# A minibinder against SsgA: recognition by strand and helix

The target is the sporulation and cell division protein SsgA, and the starting design is an 87-residue minibinder.

Target sequence: MPVATSRSTAVTLPEGPFPHVALSAQLRFEASLPYGVCLAFPSRGPQGETLEWYFGRDLLAEGRLASAGDGDVRVEPGPDGRVLVTLNPHDAGRTVVSVPAKAVAAFLNDAFTLVPPGTESEHLDLDAVLAQLFP

Starting design: SEFLRTFLEYLAWFLILVRRGVEETPPGSAVELVFTFRGEGVIIRIIFRFRRDDDGDSSHSIEIHTFPAPPSPRYSFAFRRRRFLLN

A model of the two together, with the target as the first chain:
């Protein structure tokens, strides 16, 4: 029984020093974390660092169609079949990630199949989570 | 209240990621996790940092910040996890 789905895709960083160079990214969803999705960058940076961002699944879904997000993550449609995910839009260290819209759509389709919108609370076992943290 | 329930659910998620981060950090490495929750005119941000030195000794810090925000009809969150080597 699958409880998670993921999709690897090539992204670019259009505001970065190498805007046309593709890098590997992964979109991840777990049914046990039903309100969110993860955008992960498994390639290590110059200091061996890796980065993962979790944010609202509904934010990703809405941002495919029209600019959404007023916090640490903004999602909006981009040109040429892209979805732009802006990380830390108000702070130094802002990063814009250009993701193929088809990859986002396919990923969300899989995530919505695992946990349909409106059923998220049925997949969150809060008592079990708290028991793991406060034995 | 709906605000408190939703916040606790997302906080529980964050705390699981914190535990995973501590367990998965080898000697000579560090992890930083930042939780941001928005709802009902407030932003709550929690920053957790953990490091394990080459000898396996460890340390951590927690910062909690609260900011006013424009009201939103929707709760939202973001987590950032960054893992890196210590120099």
């Amino acid at each position: 029984m699958p409880v998670a789905t993921s999709r690897s895709t090539a992204v670019t960083l259009p505001e970065g020093p190498f805007p046309h160079v593709a890098l590997s990214a992964q979109l991840r969803f777990e049914a046990s974390l039903p309100y969110g999705v993860c955008l992960a960058f498994p390639s290590r940076g110059p200091q061996g660092e890796t980065l993962e961002w979790y944010f609202g699944r509904d934010l990703l879904a809405e941002g495919r169609l029209a600019s959404a997000g007023d916090g640490d993550v903004r999602v909006e449609p981009g040109p040429d079949g892209r979805v732009l995910v802006t990380l830390n839009p108000h702070d130094a260290g802002r990063t814009v990630v250009s993701v193929p819209a088809k990859a986002v759509a396919a990923f969300l389709n899989d995530a919505f199949t695992l946990v349909p919108p409106g059923t998220e609370s049925e997949h969150l076992d809060l008592d079990a989570v708290l028991a793991q943290l406060f034995p | 209240s709906e605000f408190l329930r939703t916040f606790l659910e997302y906080l529980a998620w964050f705390l699981i990621l914190v535990r995973r981060g501590v367990e998965e950090t080898p000697p000579g490495s560090a992890v930083e996790l930042v939780f941001t929750f928005r709802g009902e005119g407030v932003i709550i941000r929690i920053i957790f940092r953990f490091r394990r030195d080459d000898d396996g000794d460890s340390s951590h810090s927690i910062e909690i910040h609260t900011f006013p925000a424009p009201p939103s009809p929707r709760y939202s969150f973001a987590f950032r996890r960054r893992r890196f080597l210590l120099n």

The binder's fourth strand pairs with a target strand, with backbone hydrogen bonds from F79, R81 and R83 to target Y54, E52 and T50. Its first helix lies against the target's L33–Y35 loop and the nonpolar residues L124, L126, V129 and L133. Binder arginines R38, R45 and R74 meet the target's acidic D58, E62, D70 and D72.

All structures and outcomes here are computed, with each effect drawn from comparing predicted interfaces rather than from measurement. Each mutant is made from the working design, the best so far, and compared with it.

## 1. L85F

If we introduce L85F, we see looser predicted binding. The leucine, on the fourth strand, only grazes target Q47 and G48, and phenylalanine finds no lasting partner. Binder R19, R74 and R80 also lose contacts with target Q132, D58 and L51, suggesting that the ring disturbs the fit elsewhere. Leucine stays.

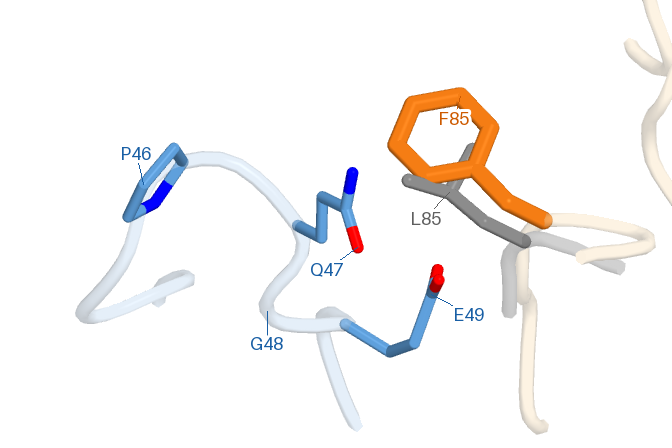
L85F, with the old side chain in gray, the new one in orange, and target P46, Q47, G48 and E49 in blue. Here and below, any dashes link polar atoms that lie close in one sampled model; the text goes by what most predictions agree on, which may be fewer bonds.

## 2. R45L

The predicted effect of R45L is reduced target engagement. This second-strand arginine forms a salt bridge with target D72, which leucine cannot do. Losing that charge pair is a plausible cause, although the mutant cannot be placed reliably on the target. Arginine is retained.

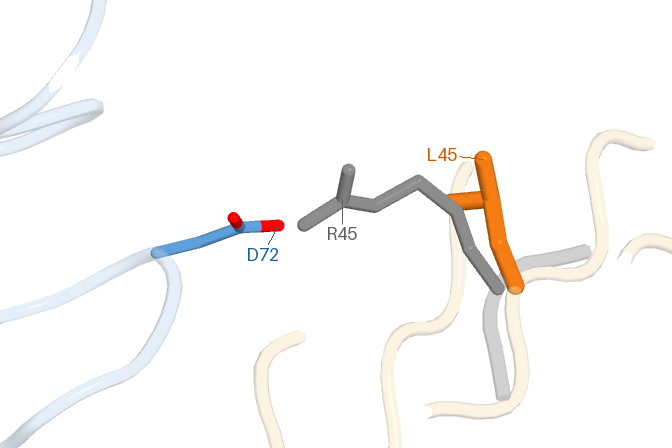
R45L beside target D72.

## 3. R19T

If R19T is made, the binder is expected to bind worse. From the first helix, arginine reaches the backbone of target Q132 with a hydrogen bond, whereas the shorter threonine makes no stable contact. Binder S72 gains a hydrogen bond to target D70, but contacts with target L124 and D58 lapse, and binder R83 approaches the like-charged target R28. The cost may be spread among these changes. R19 stays.

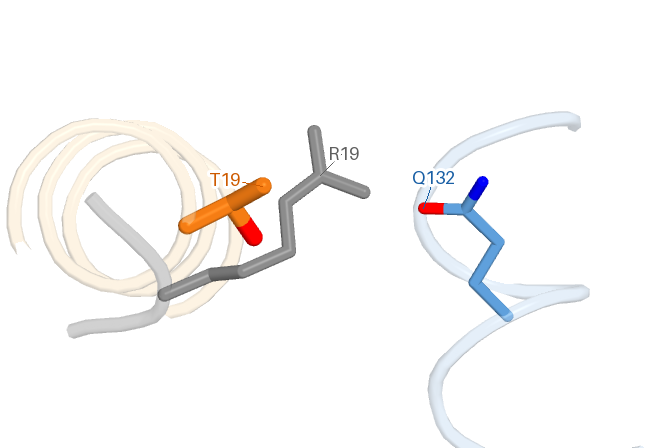
R19T beside target Q132.

## 4. F79D

Set against the working design, the F79D mutant is predicted to bind worse. F79 sits within the paired strand, bonding to the backbone of target Y54 and resting against that residue. Aspartate probably suits this aromatic neighbor poorly, though the mutant's position is too uncertain to show its contacts. The replacement is dropped.

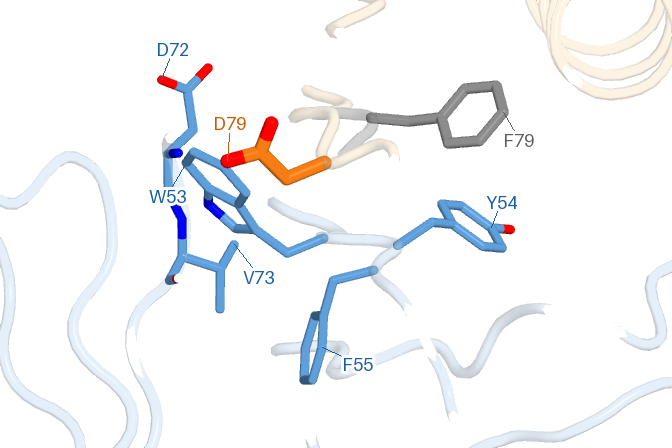
F79D laid onto the earlier design's pose, among target W53, Y54, F55, D72 and V73.

## 5. F79K

Introducing F79K gives looser predicted binding, again with no dependable placement. Since either charge is unfavorable, the likely problem is the loss of a nonpolar ring against target Y54. Phenylalanine stays.

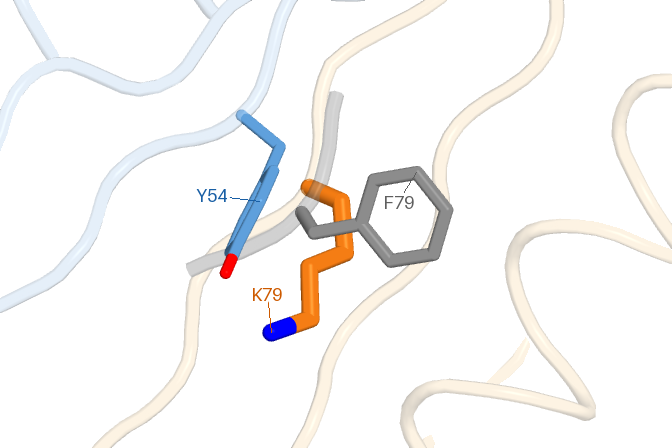
F79K beside target Y54.

## 6. R81V

With R81V, predicted engagement is greatly improved. Arginine lies along target E52 and forms a salt bridge with it. Valine keeps the backbone hydrogen bond to E52 but presses its side chain against target Y54. Its branched shape favors strands, and this, with the new nonpolar contact, probably outweighs the lost salt bridge. Binder R74 and F77 also lose contacts with target D58 and Y35. This mutant becomes the working design.

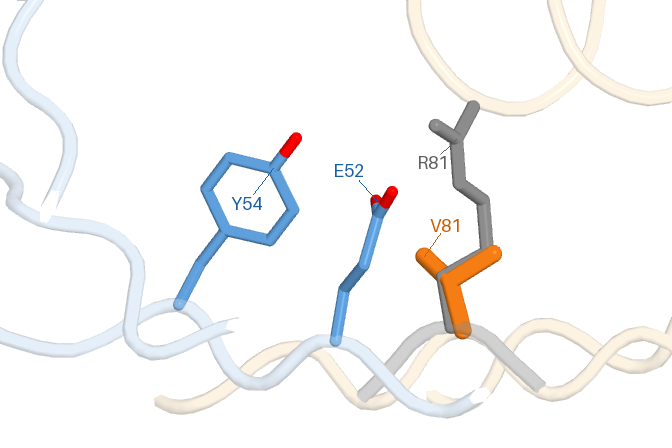
R81V with target E52 and Y54.

## 7. W13F

If W13F is made, the binder is expected to bind about equally well. In the working design, this first-helix tryptophan touches target L33, while phenylalanine reaches target S32, L124 and V129 as well. The wider contact brings no clear advantage, so tryptophan is kept.

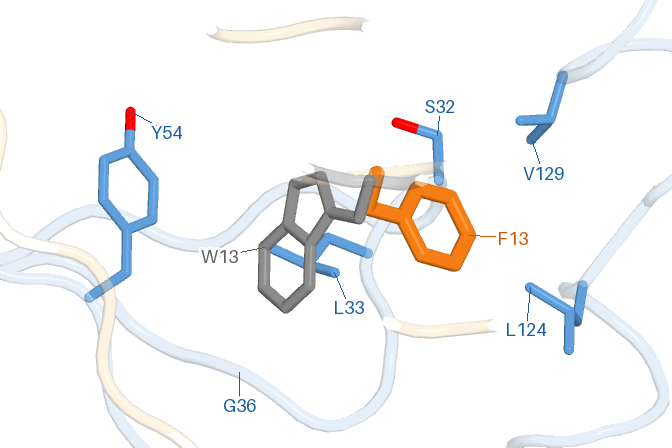
W13F among target S32, L33, L124 and V129.

## 8. L15V

The L15V mutant is judged equivalent to the working design in predicted binding. Leucine on the first helix meets target L133, and the shorter valine loses that contact, which therefore seems to contribute little. Leucine remains.

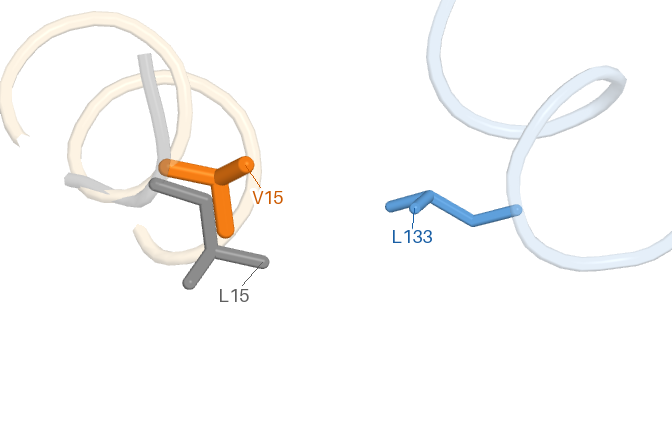
L15V beside target L133.

## 9. F77L

If we introduce F77L, we see much looser predicted binding. The fourth-strand phenylalanine lies against target F55 and G56, whereas leucine only brushes these and Y54. Glycine leaves its backbone accessible, and a flat ring probably covers that surface better than a branched chain. A new contact between binder A78 and target D72 does not compensate, and F77 stays.

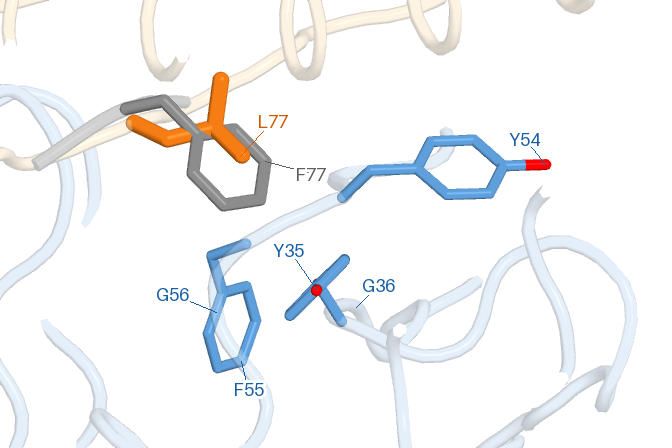
F77L with target Y35, G36, Y54, F55 and G56.

## 10. R83Y

The computed effect of R83Y on engagement is negligible. Both residues make the same backbone hydrogen bond with target T50, so the main chain appears to do the work at this point in the strand. Arginine is retained.

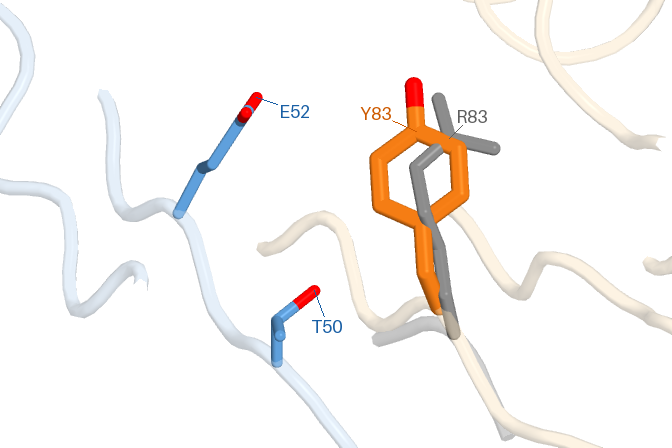
R83Y with target T50 and E52.

## 11. R82K

Making R82K leaves expected binding about the same. Lysine preserves arginine's contact with target L51 and adds one with target E49. Both offer a long stalk with a positive tip, which may make them interchangeable at this fourth-strand position. The working design is unchanged.

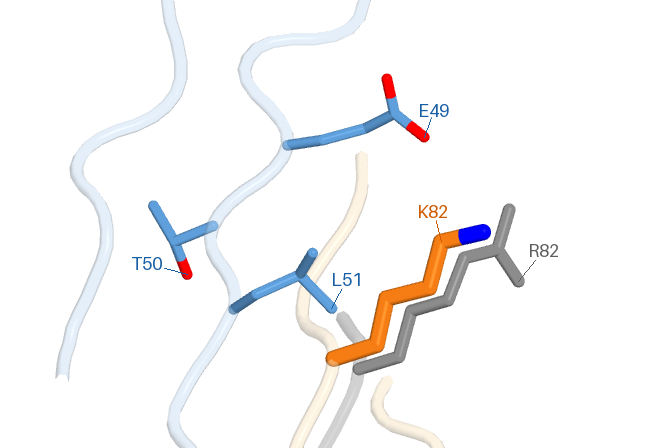
R82K with target E49, T50 and L51.

## 12. L85R

Compared with the working design, the L85R mutant has similar predicted binding. Leucine's faint touch on target Q47 disappears, and arginine settles on no partner. The position seems to add little directly, although the phenylalanine mutant shows that a replacement here can still cost something. Leucine stays.

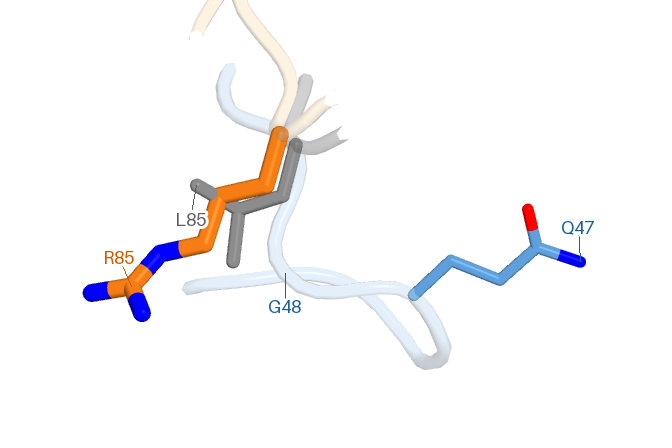
L85R near target Q47 and G48.

## 13. R38K

If we introduce R38K, predicted binding holds steady. From the first strand, lysine reproduces arginine's packing and salt bridge with target D70, as well as the hydrogen bond to its backbone. Either positive side chain appears to serve, and arginine is kept.

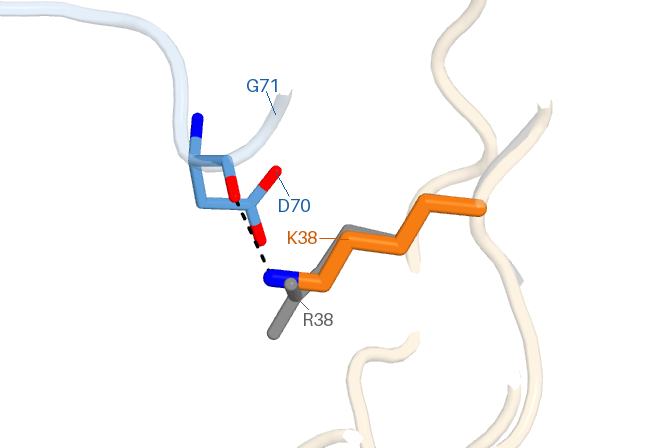
R38K with target D70 and G71.

## 14. R80S

The predicted effect of R80S is reduced engagement. This fourth-strand arginine spans target L51 and W53, while serine touches only W53. Arginine forms no salt bridge here, so its value probably lies in the length it offers for packing. R80 remains.

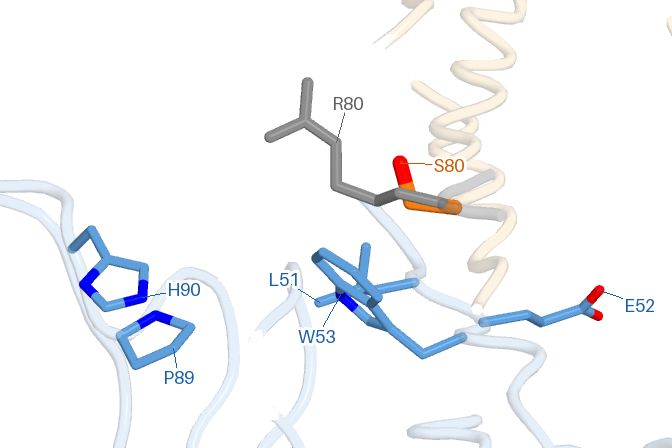
R80S with target L51, E52, W53, P89 and H90.

## 15. S76E

If S76E is made, the binder is expected to bind better. Serine, on the fourth strand, scarcely reaches target D70 and G71. The longer glutamate rests on target G69 and hydrogen-bonds to the backbone of both D70 and G71, while binder W13 gains contact with target V129. The new bonds apparently outweigh the repulsion from D70's nearby negative charge. The replacement joins R81V in the working design.

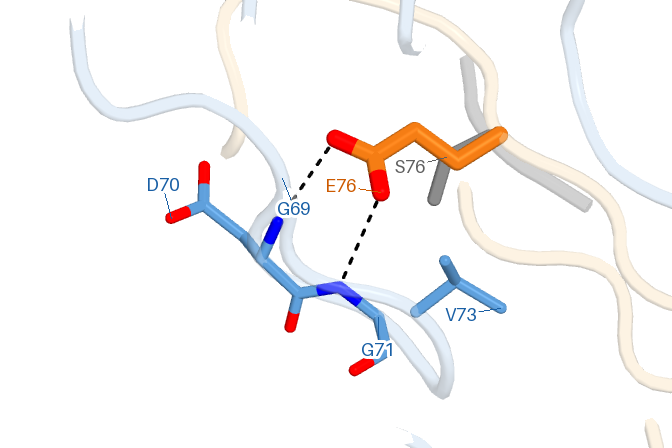
S76E with target G69, D70, G71 and V73.

## 16. W13M

Weighed against the working design, the W13M mutant is predicted to bind better. Tryptophan now touches target S32, L33, L124 and V129, whereas methionine lies along target L33, P34 and Y35. Binder E9 gains packing and a hydrogen bond with target Y35, and binder I16 shifts from target L133 to L33. Binder L15 and R19 lose their contacts with target L133 and Q132.

A flexible side chain may let the helix settle against the loop better than either aromatic ring does, although phenylalanine was tried before S76E was present. The replacement is carried forward.

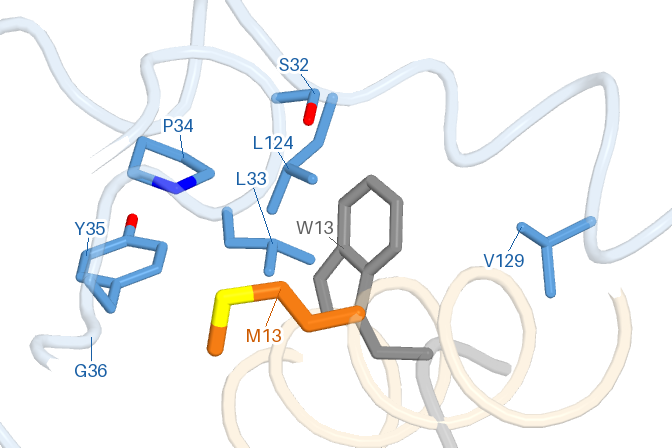
W13M among target S32, L33, P34, Y35, L124 and V129.

## What SsgA wants from a binder

The best design overall carries W13M, S76E and R81V. Its predicted binding is far better than that of the starting design, and its interface is modelled with confidence.

Final design: SEFLRTFLEYLAMFLILVRRGVEETPPGSAVELVFTFRGEGVIIRIIFRFRRDDDGDSSHSIEIHTFPAPPSPRYEFAFRVRRFLLN

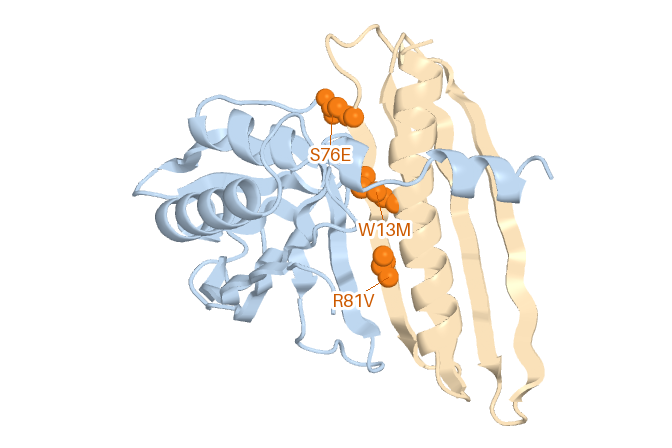
The whole final complex, with the target in pale blue, the binder in pale orange, and side chains that differ from the start as orange spheres.

The predictions favor a binder strand paired with target T50–Y54 through positions 79, 81 and 83. Along it, they prefer phenylalanine at 77 and 79, a long side chain at 80, and a compact, nonpolar valine at 81. Near the target's G69–D72 loop, they favor glutamate at binder position 76 to bond with the backbone and arginine at 45 to pair with D72, while either arginine or lysine serves at 38. On the first helix, they favor methionine at 13 against the target's L33–Y35 loop.

Binder positions 15, 82 and 83 tolerate the replacements tried. The predictions argue most strongly against leucine at 77, and also against a charge at 79, leucine at 45, serine at 80, threonine at 19 and phenylalanine at 85.